Biochemist: A phenylalanine on a strand of the target, a TfoX/Sxy family protein from Phaeodactylibacter sp., offers its ring to a nanobody. What surrounds it?

The target sequence is: MEKNTTFANRENYLNYILGQLSELDNFTFRKMIGGIGFFRDELMFGAIIGGKLRFRASAACAEQCGTTSYLFDEWARQSCEVPENVIEDKAVLKSWAERSIALLERGKERA

The starting nanobody, numbered sequentially along its chain, is: EVQLVESGGGLVQAGGSLRLSCVASGITFRKRAFAWYRQPPGNERDWVATIVGSTSLYADSVKGRFTVSRDNAKNTLYLQMNSLEPEDTATYYCWDAGNKIWGQGTLVTVSS

Structural biologist: That is target F29, and the site also takes in a helical stretch from E11 to Q20, along with K90. Every structure and outcome here is a prediction, with no binding measurements behind it.

Biochemist: The first design is A35S, in the binder's CDR1, where the alanine just grazes target N15. How does it fare?

Structural biologist: It scores below the starting design. No reliable pose emerges, so what the added hydroxyl does is unclear.

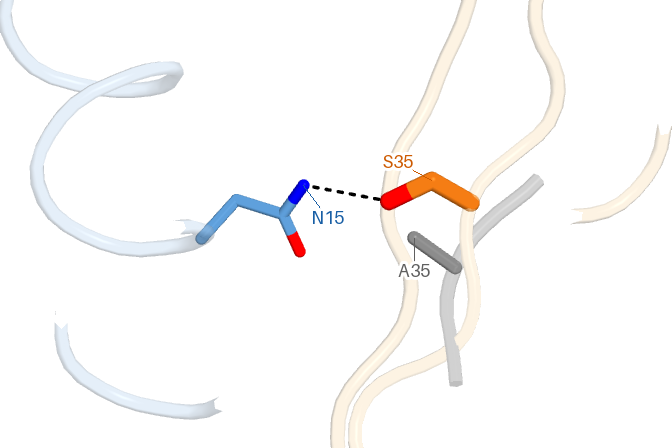
A35S beside target N15, with the old side chain gray, the new one orange and the target blue. Throughout, dashed lines are the polar contacts of just the one model drawn; a bond that most other predictions lack is treated as absent in the text.

Biochemist: What about A35H, putting a ring by N15?

Structural biologist: That is expected to reduce affinity. The placement is uncertain, but histidine may need more room than this spot offers.

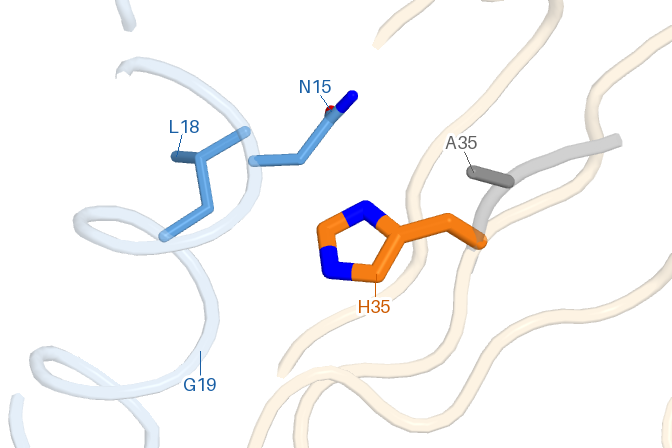
A35H with target N15, L18 and G19.

Biochemist: And A35G, removing the methyl that brushes N15?

Structural biologist: It also scores below the start, without a dependable pose. Even that light touch may matter, or glycine may loosen the binder's own structure.

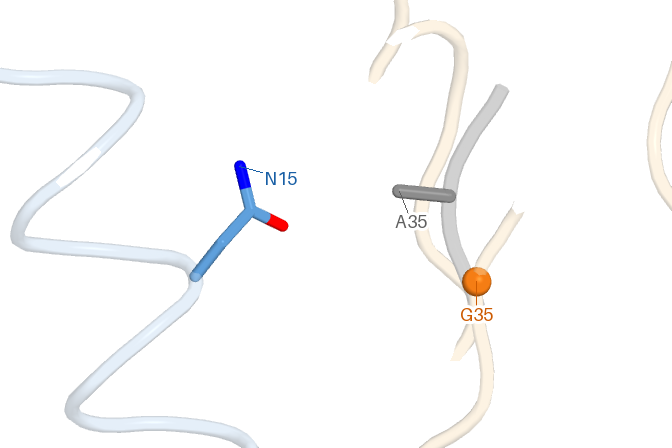
A35G with target N15.

Biochemist: Does A35L, with a larger hydrocarbon near N15, behave differently?

Structural biologist: It too is expected to reduce affinity, and the complex is poorly defined. With smaller, larger and polar replacements all losing, I infer a close fit around alanine.

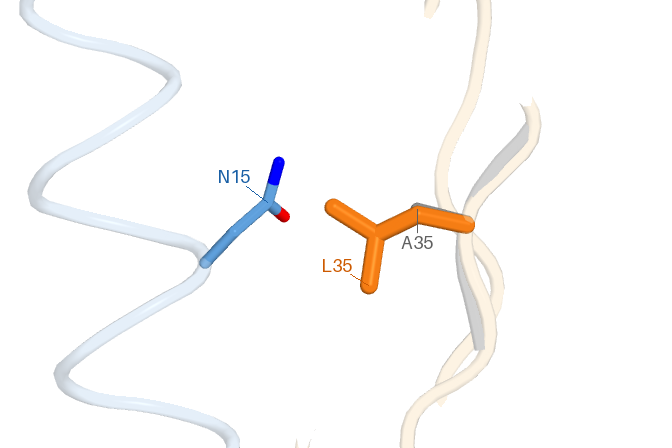
A35L laid onto the earlier design's pose, with target N15.

Biochemist: Binder A33, also in CDR1, rests against target L18. What does A33F do?

Structural biologist: The design scores below the start. There is no trustworthy pose; phenylalanine suits leucine chemically, so size is the likelier problem.

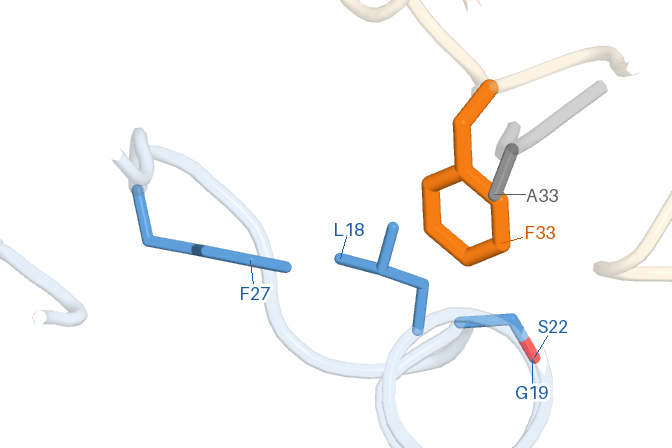
A33F with target L18, G19, S22 and F27.

Biochemist: How about A33H, a more polar ring at that L18 contact?

Structural biologist: Again the swap is expected to reduce affinity, and the binder finds no convincing position. Both rings may be too bulky.

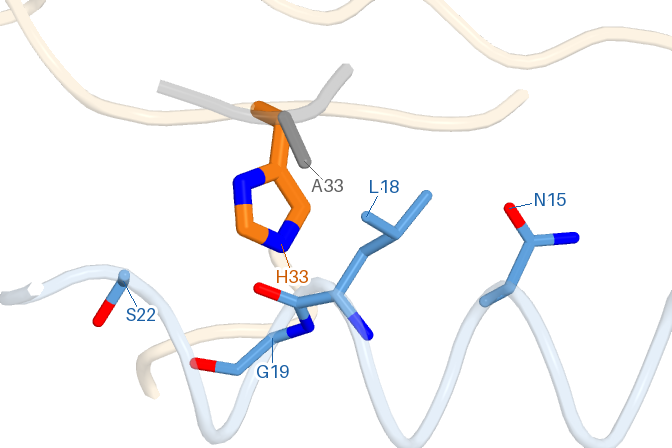
A33H with target N15, L18, G19 and S22.

Biochemist: In CDR2, binder V52 lies against target L18 and F29. What comes of V52G?

Structural biologist: It is expected to enhance affinity and becomes the running best. Glycine only skims F29 and loses the L18 contact, so the contacts don't explain the gain. Perhaps removing the branched side chain lets the loop settle better.

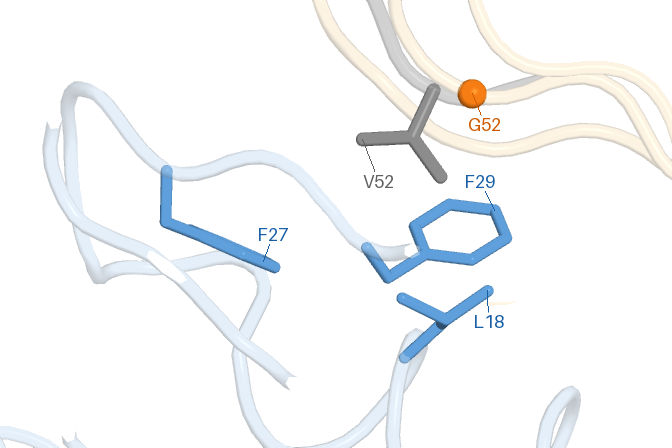
V52G with target L18, F27 and F29.

Biochemist: With G52 in place, what happens when A35L replaces the alanine skimming N15?

Structural biologist: It scores far below the running best, with no reliable pose. Trimming position 52 apparently makes no room for leucine here.

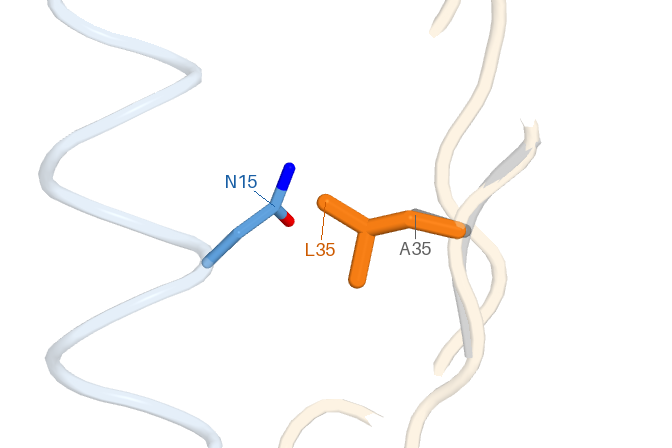
A35L in the G52 background, laid onto the earlier design's pose, with target N15.

Biochemist: In CDR3, the backbone of binder G98 hydrogen-bonds to target K90. What about G98Y?

Structural biologist: That is expected to reduce affinity sharply. The pose is unresolved, but a large ring could keep the backbone from reaching the lysine.

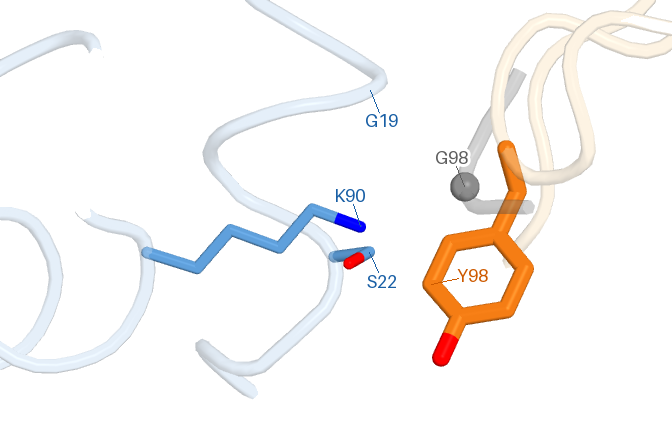
G98Y with target G19, S22 and K90.

Biochemist: And G98A, at that same backbone link to K90?

Structural biologist: This design scores above the running best and is carried forward. The hydrogen bond survives. A methyl plausibly fits where a ring cannot, and may steady the loop by restricting its backbone.

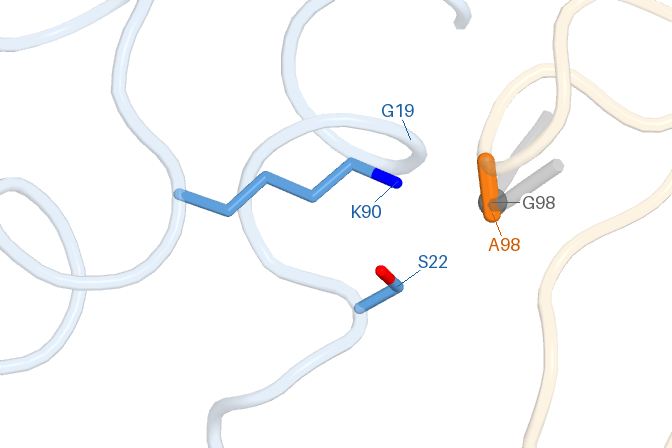
G98A with target G19, S22 and K90.

Biochemist: Binder G53, in CDR2, makes no lasting contact with the target. Does G53N matter?

Structural biologist: Predicted affinity is essentially unchanged, so glycine stays. Asparagine finds no steady partner either, which probably explains the indifference.

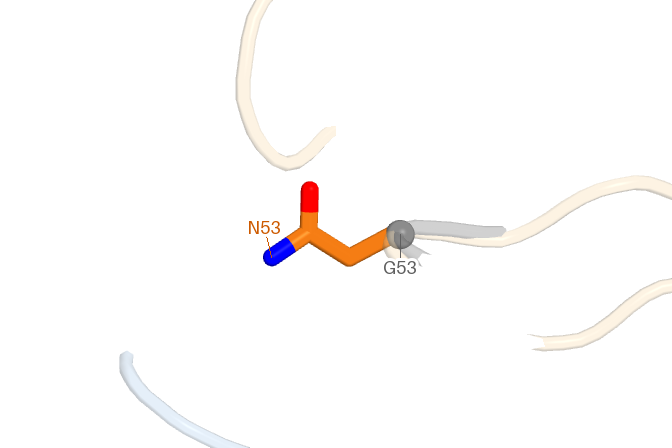
G53N, with no target residue close enough to be drawn.

Biochemist: In the running best, CDR2's T55 presses against target F29 and hydrogen-bonds to its backbone. What does T55S do?

Structural biologist: The swap is expected to enhance affinity, and it joins G52 and A98 in the running best. Serine keeps both interactions, so the contacts give no clear reason. Losing the methyl may let the hydroxyl approach the strand more comfortably.

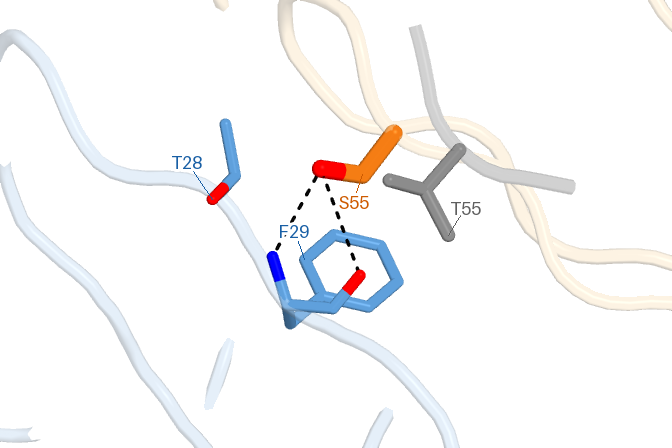
T55S with target T28 and F29.

Biochemist: With S55 nearby, how does G53N do at that position with no target partner?

Structural biologist: It scores about level with the running best and is not kept. The asparagine still forms no stable contact.

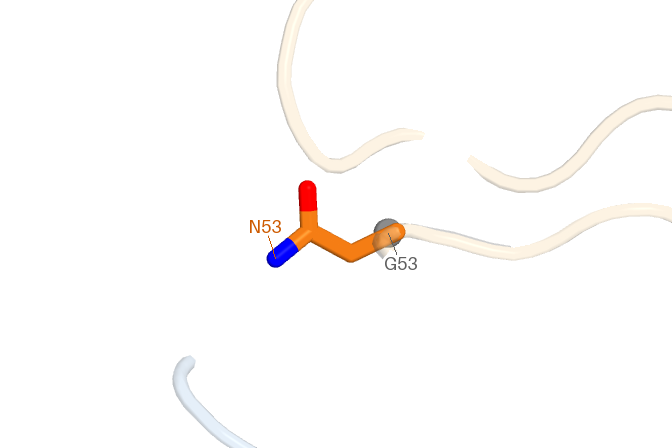
G53N in the S55 background, with no target residue near enough to be drawn.

Biochemist: Binder L57, in CDR2, also leans on target F29. What about L57Y?

Structural biologist: A large drop in affinity is expected. Aromatic rings often pair well, but no credible pose appears here. Tyrosine may be too long and rigid to lie against this strand.

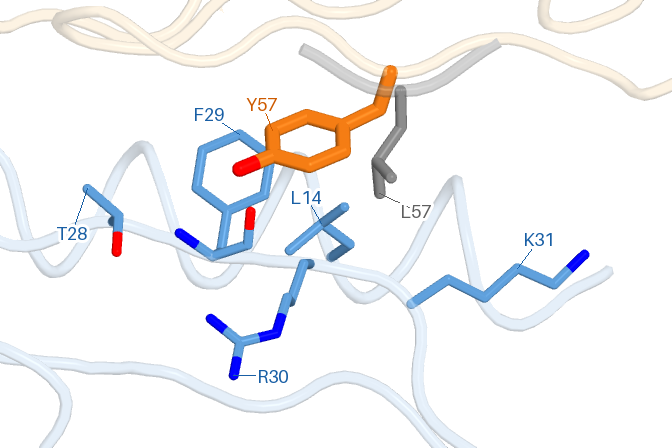
L57Y laid onto the earlier design's pose, with target L14, T28, F29, R30 and K31.

Biochemist: How does A33Q fare, with a flexible side chain replacing the alanine against L18?

Structural biologist: It scores below the running best. Glutamine still lies against L18 but gains no hydrogen bond. Like both rings, it is larger than alanine, which suggests space is limited.

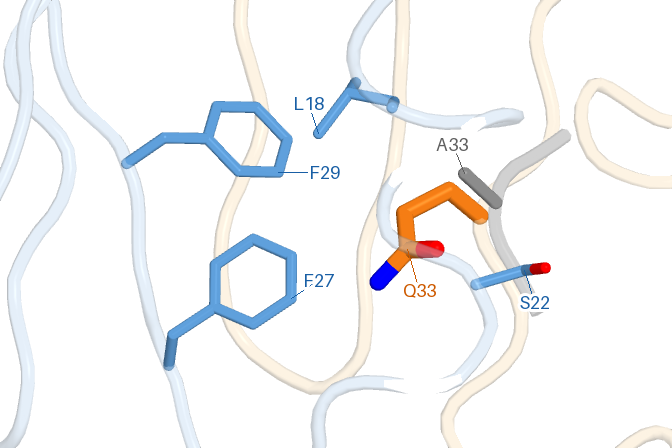
A33Q with target L18, S22, F27 and F29.

Biochemist: And A35S in the running best, where alanine still lightly touches N15?

Structural biologist: It is expected to reduce affinity. Serine now hydrogen-bonds to target N15, but binder K100 loses its packing against target Y16. The new bond may come at the cost of the fit elsewhere.

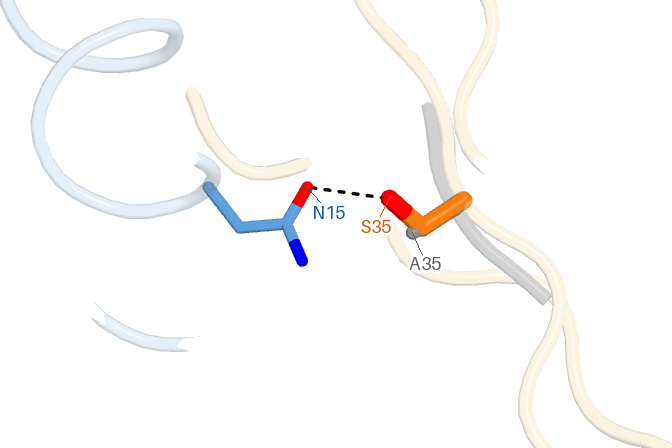
A35S in the G52, S55 and A98 background, with target N15.

Biochemist: Which design is best overall?

Structural biologist: V52G+T55S+G98A, which scores far above the start and has a confidently predicted interface.

Its sequence is: EVQLVESGGGLVQAGGSLRLSCVASGITFRKRAFAWYRQPPGNERDWVATIGGSSSLYADSVKGRFTVSRDNAKNTLYLQMNSLEPEDTATYYCWDAANKIWGQGTLVTVSS

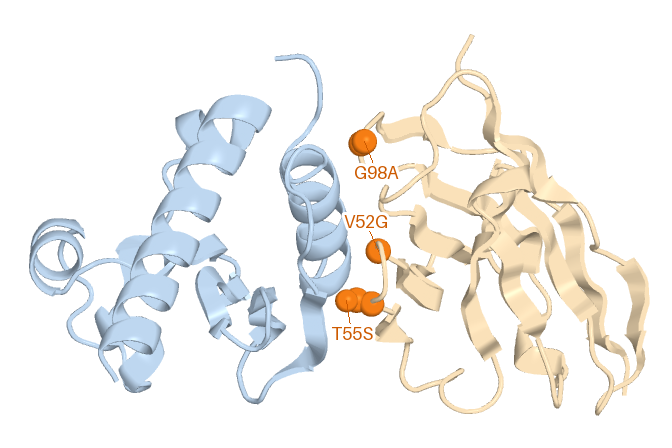
The whole final complex, with the target pale blue, the binder pale orange and the side chains that differ from the start as orange spheres.

Biochemist: So what does this target want from a binder?

Structural biologist: The predictions favor a close fit built on modest side chains. Around target F29, they favor a small hydroxyl at binder 55 to bond with the backbone, leucine at 57 against the ring, and glycine at 52. Alanine is preferred at 33 against target L18, at 35 beside N15, and at 98, whose backbone bonds to K90.

Other contacts come from unchanged residues whose alternatives are untested. Binder Y37 hydrogen-bonds to target N12 and N15, while T50 bonds to N15 and touches F29. Binder W47 rests on target E11, and K100 lies along Y16 and bonds to Q20. The binder's own K31 forms a salt bridge with target D25 in the final model.

The predictions argue against rings at 33, 57 and 98, glutamine at 33, and every replacement tried at 35, even one that adds a hydrogen bond. Asparagine at 53 offers no expected benefit.